User: The target is acetylglutamate kinase from Eubacteriales.

Target sequence: MVMWVSKAEQNLNNYLRLLWIQNAYWLKMAIQSMIFDLPDSQIASARLMQSPIEFETALQSLYGNDDAAAFAELLTNHLTMVNELVTALMNSNVNAAADAERRWYANADQMASFLSGINSNWSQESWQNMLRDYLDMIKNVINEMLAGNFDDAVTTFTDIESQSMEMADIMTDGIVKQFPQYFR

Starting minibinder: VIDEYYSVEELESMSREELTEALKEYKEYLEDNPDDPAAYIQFELIGMALFGTNDIEEVMELVK

In silico complex, binder last:
Amino acid sequence: MVMWVSKAEQNLNNYLRLLWIQNAYWLKMAIQSMIFDLPDSQIASARLMQSPIEFETALQSLYGNDDAAAFAELLTNHLTMVNELVTALMNSNVNAAADAERRWYANADQMASFLSGINSNWSQESWQNMLRDYLDMIKNVINEMLAGNFDDAVTTFTDIESQSMEMADIMTDGIVKQFPQYFR
Amino acid sequence: VIDEYYSVEELESMSREELTEALKEYKEYLEDNPDDPAAYIQFELIGMALFGTNDIEEVMELVK
């Protein structure tokens, strides 16, 4: 018996990998533009905020409008809270940074809970651990860039790239397991 | 941009006539928009629901 991946599964995985990696790169560009006061900061942030809409479109074709919109809202909140954290850290506002961080991690836990609620092949514990590790790495990149530790920031972002691809692959696997007839 | 995406649950409740009409609309759209991955996912899912195949070339031939 030969184990192989259908074209349908490959297409889904390629698409989800594209969405997760684009999200990571536009997040990096938006954060960097904010930290170094680059003139394209608002446009980079606007492009980043298209990512939840792109994820919504991908999920609508599987889970319908309501579930897709709910995930997009959680992803929008995630990106908004990153912006709040970066702003607070740039202003040395310790209380605002702590508050933004608490809400940011709570939102990640809500995202893990949501995902496990729509697909039983997506473990809440697994998603919560992955998302918290992902947020840890983003926080590290922010602080490394603020401190001028650019070699470390590049290394950490390389790990974010790998994590983004892993999350896309786990998302694909759960979808294929939930709808196996459609992806054989 | 496609305005109508069907969840798997919706596809499973659709009649063969409804699935055929949806598939024809996606075929026409994809002929003009060949690089839309969300549309290809829908096309594959509808093809599987209607014909038991998600092979894009096979579905394109069957939906004529």

Advisor: All structures and binding effects discussed here are computed predictions, not experimental measurements.

User: The first step is S7G, in a binder loop where Ser7 rests against the target's Tyr63. What happens?

Advisor: The mutation is favored by the calculation and enters the template. Gly7 gives up the Tyr63 contact and forms a backbone-to-backbone hydrogen bond with target Gln60, while binder Gln42 loses its bond to the backbone of target Ser61. Glycine's flexibility probably lets the loop turn toward Gln60.

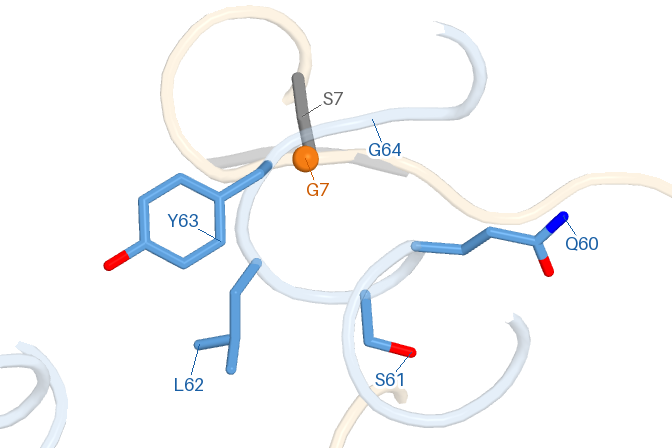
S7G beside target Gln60 and Tyr63, with the old side chain in gray, the new in orange and target residues in blue. These views use one predicted model apiece and draw its polar contacts as dashes; only those that persist from model to model count as bonds in the text.

User: Next come Y29H, P37M and Q42N. Tyr29, in the binder's second helix, has no steady target contact; in its third, Pro37 touches target Tyr15 and Gln42 touches target Ser61.

Advisor: The ranking is essentially unchanged, so the template stays. Met37 reaches target Asn14 as well as Tyr15, Asn42 still meets Ser61, and His29 makes no lasting contact. The mutations could each be neutral, or their effects could cancel.

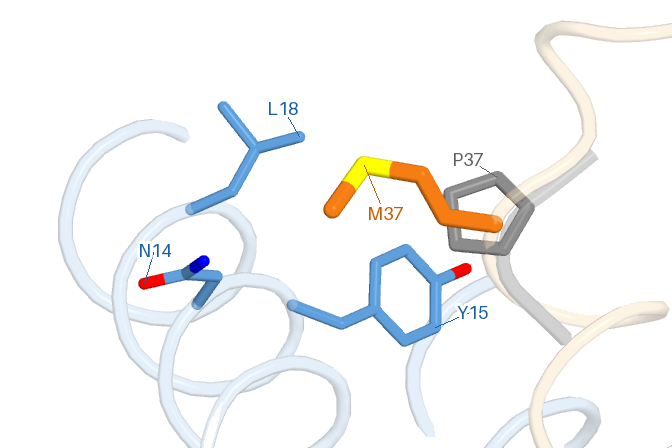
P37M with target Asn14, Tyr15 and Leu18.

User: What about Q42N alone, shortening the side chain that lies against target Ser61?

Advisor: It ranks lower than the template. Asn42 hydrogen-bonds to the Ser61 backbone, and the backbone of binder Ala38 also bonds to Ser61, but binder Glu12 stops packing against target Tyr182. The new bonds may not repay that loss. The result also hints that Met37 or His29 offset a cost in the previous step.

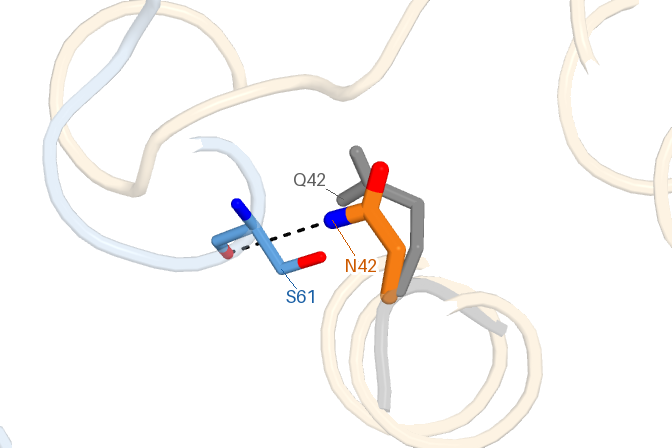
Q42N next to target Ser61.

User: How do Y6W, V8M and I41Y fare? Loop residue Tyr6 grazes target Gln60 and Ser61. Val8, in the first helix, shares a backbone hydrogen bond with target Leu62 and nestles against Leu62, Phe179 and Tyr182. Ile41, in the third, touches target Leu12 and Tyr15.

Advisor: The modelled interaction gets much weaker. Trp6 has no steady contact, Met8 loses Phe179 and shifts its backbone bond to Ser61, and Tyr41 adds target Ser61 and Phe183. Hydrogen bonds from binder Gly7 to Gln60 and binder Glu12 to Tyr182 disappear. The larger side chains may displace the binder, though none can be blamed individually.

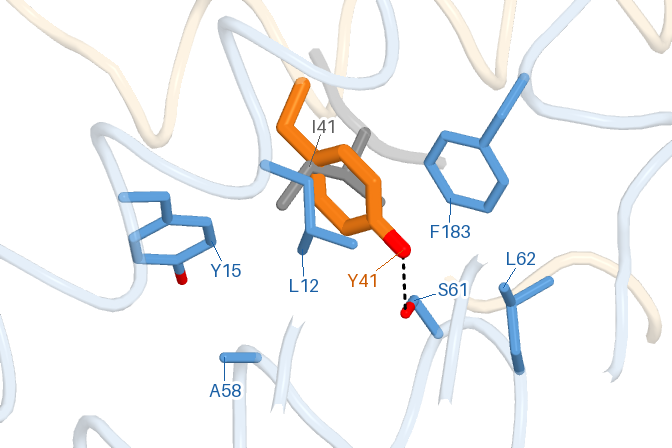
I41Y among target Leu12, Tyr15, Ser61 and Phe183.

User: Now Q42D, G52D and N54M. Gln42 touches target Ser61. In the loop after the third helix, Gly52 brushes target Arg184, while Asn54 contacts target Ala8 and hydrogen-bonds to the backbone of target Tyr182 and Arg184.

Advisor: This set is strongly disfavored by the calculation, and the binder cannot be placed reliably, so its new contacts are unknown. Methionine cannot reproduce asparagine's side-chain hydrogen bonds, which is one plausible cause, but either aspartate could contribute.

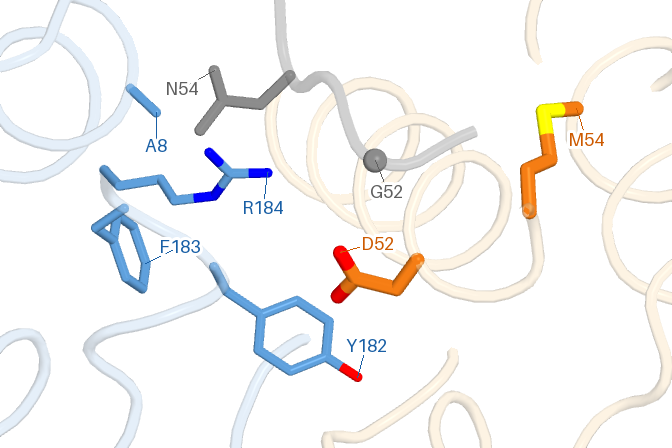
N54M and G52D laid onto the template's pose, near target Ala8, Tyr182 and Arg184.

User: G7A adds a methyl group where the binder's backbone bonds to target Gln60. What does that do?

Advisor: It is predicted to destabilize the complex. Ala7 leans on target Tyr63 and lacks the Gln60 bond, just as serine does, and binder Gln42 loses contact with target Ser61. Together, these variants suggest that the bond needs a backbone shape most accessible to glycine.

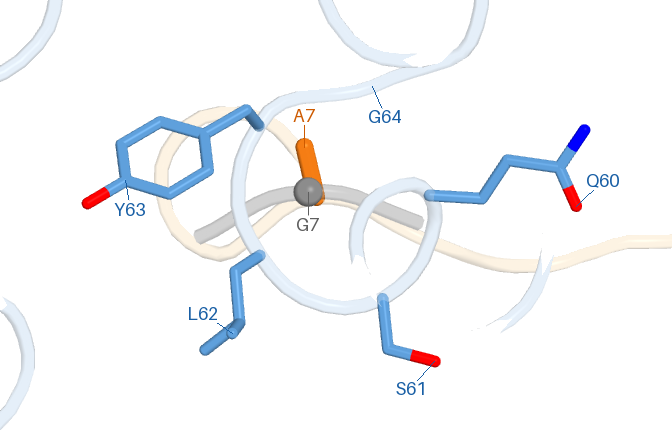
G7A alongside target Gln60 through Gly64.

User: And L45P? Leu45 sits in the binder's third helix, against target Tyr182 and Phe183.

Advisor: The variant ranks far lower. Pro45 keeps only Tyr182, and binder Asn54 loses its bond to the backbone of target Arg184, although binder Ile41 and Glu44 gain packing with target Asn11. Proline covers less surface and lacks a backbone NH, so it probably disturbs both the packing and the helix.

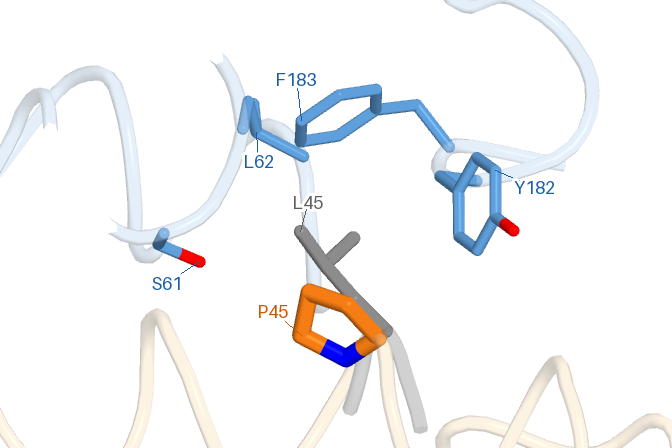
L45P facing target Tyr182 and Phe183.

User: The next step combines P37L, E44L and M48Y along that helix. Pro37 touches target Tyr15, Glu44 meets target Ala8 and hydrogen-bonds to Asn11, and Met48 lies against target Tyr182 and Arg184.

Advisor: The calculation heavily disfavors the combination and finds no trustworthy binding arrangement. Leucine at 44 cannot make glutamate's hydrogen bond, and tyrosine at 48 may be too bulky, but these are only inferences from chemistry.

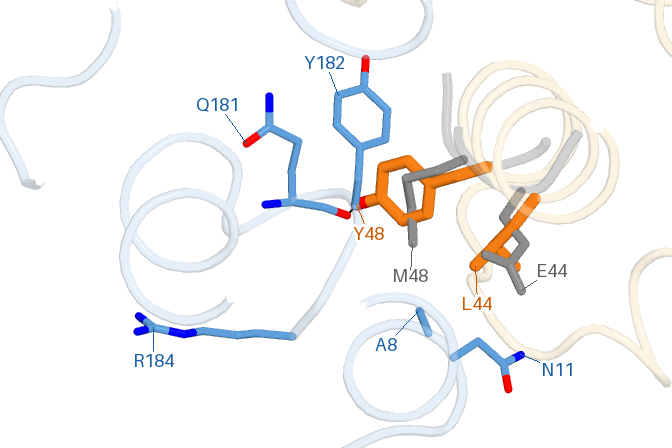
M48Y and E44L with target Ala8, Asn11, Tyr182 and Arg184.

User: What if E44F alone replaces that partner of target Ala8 and Asn11?

Advisor: A large destabilization is predicted. Phe44 touches both residues but cannot hydrogen-bond to Asn11. Binder Gly7 also loses its bond to target Gln60, while binder Ile41 and Gln42 gain interactions with target Ser61. This spot seems to need a polar partner more than extra hydrophobic surface.

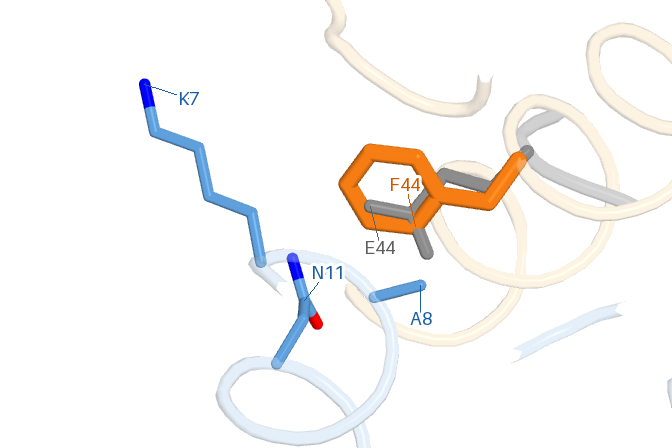
E44F near target Lys7, Ala8 and Asn11.

User: Ala49, also in the third helix, only just reaches target Tyr182. How does A49F compare?

Advisor: It ranks far below the template. Phe49 does pack against Tyr182, but binder Glu12 loses its packing there, Leu45 leaves target Phe183, and Gly7 loses its bond to target Gln60. The ring appears to shift the interface, at a cost that new contacts around target Ser61 and Leu62 do not recover.

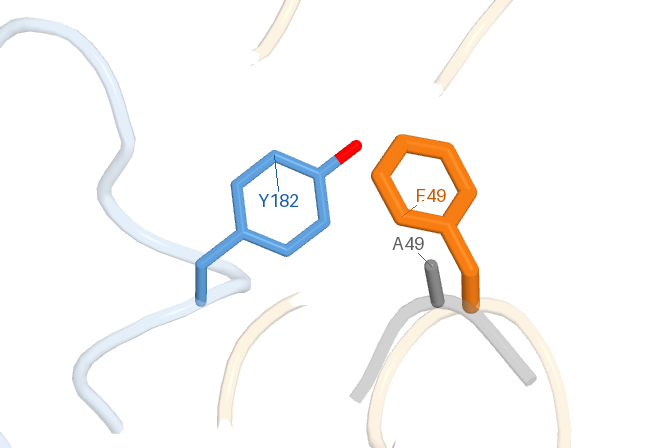
A49F beside target Tyr182.

User: Consider A38K, I41T and Q42M. On the target, these positions currently touch Tyr15 and Thr57, Leu12 and Tyr15, and Ser61, respectively.

Advisor: The modelled interaction weakens sharply, with no dependable pose to inspect. Lysine may crowd a site suited to alanine, and threonine offers less hydrophobic surface than isoleucine, but the three effects cannot be separated.

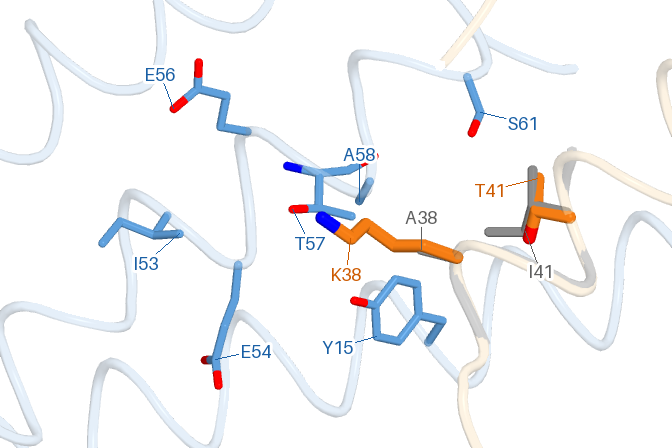
A38K and I41T laid onto the template's pose, near target Tyr15, Thr57 and Ser61.

User: The template still carries only S7G. What about adding V8I, P37M and I41L? Val8 contacts target Leu62, Phe179 and Tyr182; Pro37, target Tyr15; and Ile41, target Leu12 and Tyr15.

Advisor: Together they are predicted to stabilize the complex, and all three join the template. Ile8 preserves valine's contacts and backbone bond, Met37 adds target Asn14, and Leu41 adds target Ser61 and Phe183. Binder Leu45 picks up Ser61 as Gln42 lets it go. These hydrophobic replacements probably fill the interface better while sparing its hydrogen bonds, though no single one can take the credit.

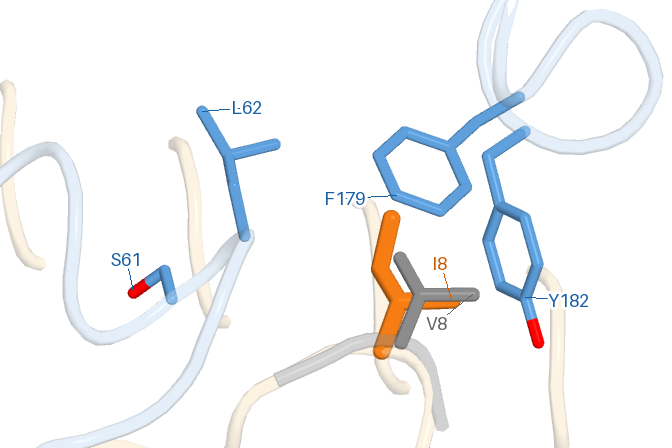
V8I among target Leu62, Phe179 and Tyr182.

User: From there, what do Y6L, M37T and L41I do? Tyr6 skims target Gln60 and Ser61, Met37 covers target Asn14 and Tyr15, and Leu41 spans target Leu12, Tyr15, Ser61 and Phe183.

Advisor: The design ranks much lower. Leu6 remains marginal, Thr37 loses Asn14, and Ile41 loses Ser61 and Phe183. Threonine and isoleucine both branch close to the backbone and may lack the reach needed here, although a cost from Y6L is also possible.

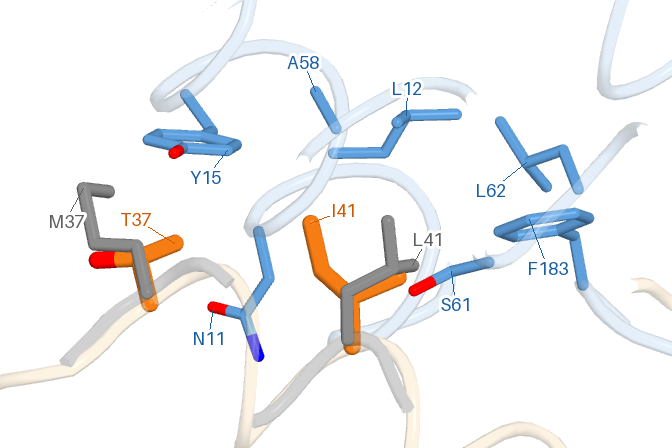
L41I and M37T with target Leu12, Tyr15, Ser61 and Phe183.

User: What happens with L45K, where leucine now touches target Ser61, Tyr182 and Phe183?

Advisor: It is predicted to destabilize the complex greatly. Lys45 still meets both rings and hydrogen-bonds to the Tyr182 backbone, but binder Met37 loses target Asn14 and Leu41 loses target Leu12. Partly burying a charge probably costs more than the new bond returns.

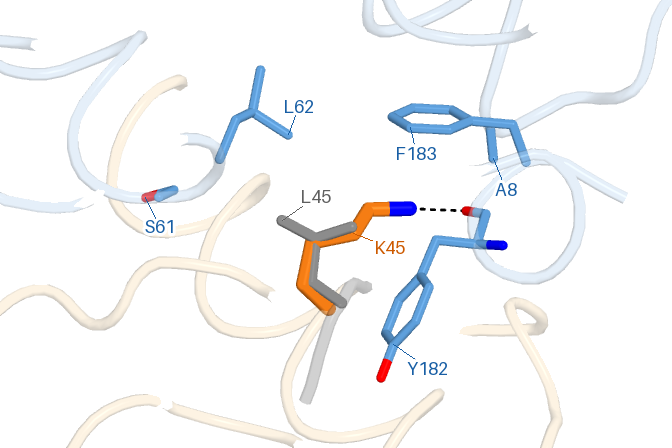
L45K near target Ser61, Tyr182 and Phe183.

User: And L41K, at the position between target Leu12, Tyr15, Ser61 and Phe183?

Advisor: The modelled interaction becomes far weaker. Lys41 merely grazes Ser61, Gly7 loses its bond to target Gln60, and binder Tyr5 trades target Thr57 for Asn65. This largely hydrophobic patch seems poorly suited to a charged side chain.

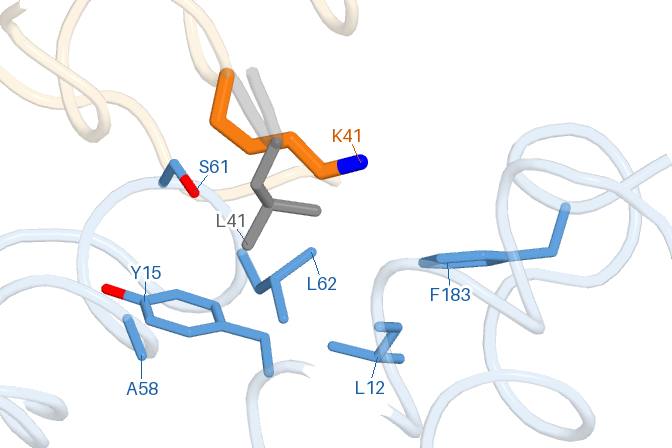
L41K with target Leu12, Tyr15, Ser61 and Phe183.

User: Met48 now contacts just Tyr182 on the target. How does M48E fare?

Advisor: It ranks about level with the template, which keeps methionine. Glu48 touches target Gln181 as well as Tyr182. The position may be exposed enough for the side chain's carbons to pack while its charge stays in water.

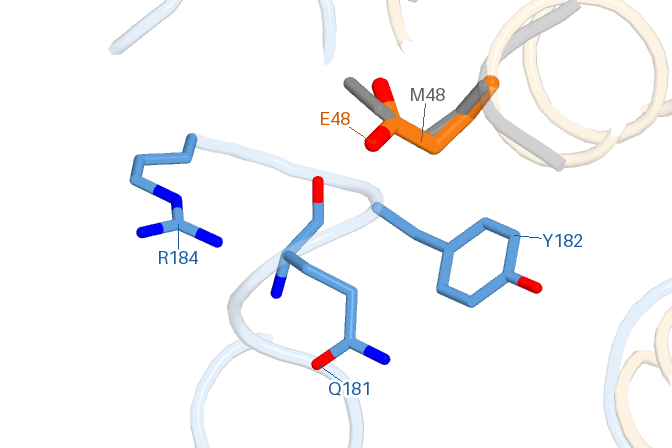
M48E beside target Gln181, Tyr182 and Arg184.

User: Which design is best overall?

Advisor: The template with S7G, V8I, P37M and I41L ranks far higher than the start, and its interface is predicted with confidence.

Final sequence: VIDEYYGIEELESMSREELTEALKEYKEYLEDNPDDMAAYLQFELIGMALFGTNDIEEVMELVK

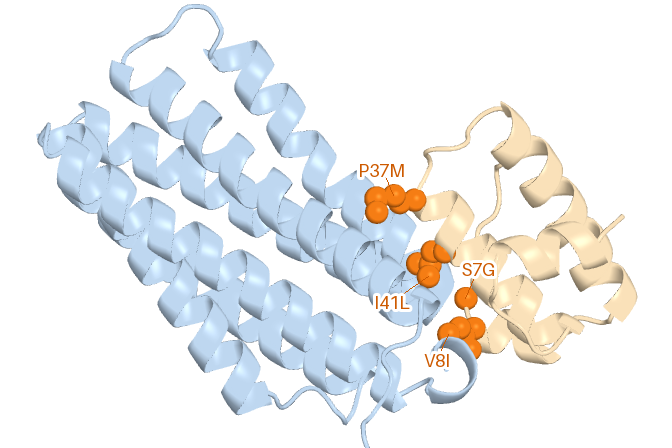
The whole final complex, with the target pale blue, the binder pale orange and side chains that differ from the start as orange spheres.

User: What does this target want from a binder?

Advisor: The predictions favor an aliphatic center, with binder Leu41 and Leu45 covering the patch formed by target Leu12, Tyr15, Ser61, Tyr182 and Phe183. Flanking it, Ile8 meets target Leu62, Phe179 and Tyr182, and Met37 meets target Asn14 and Tyr15, though the gain from positions 8, 37 and 41 is established only as a group.

They also favor keeping the surrounding hydrogen bonds, with glycine at binder position 7 for target Gln60 and glutamate at 44 for target Asn11. Binder Glu12 and Asn54 bond to the target's C-terminal end, but neither is tested alone. Position 48 accepts methionine or glutamate.

The calculations argue against lysine at binder positions 41 and 45, proline at 45, phenylalanine at 44 or 49, and shortening Gln42 to asparagine on its own. They favor side chains that fill the hydrophobic patch while leaving the existing hydrogen bonds in place.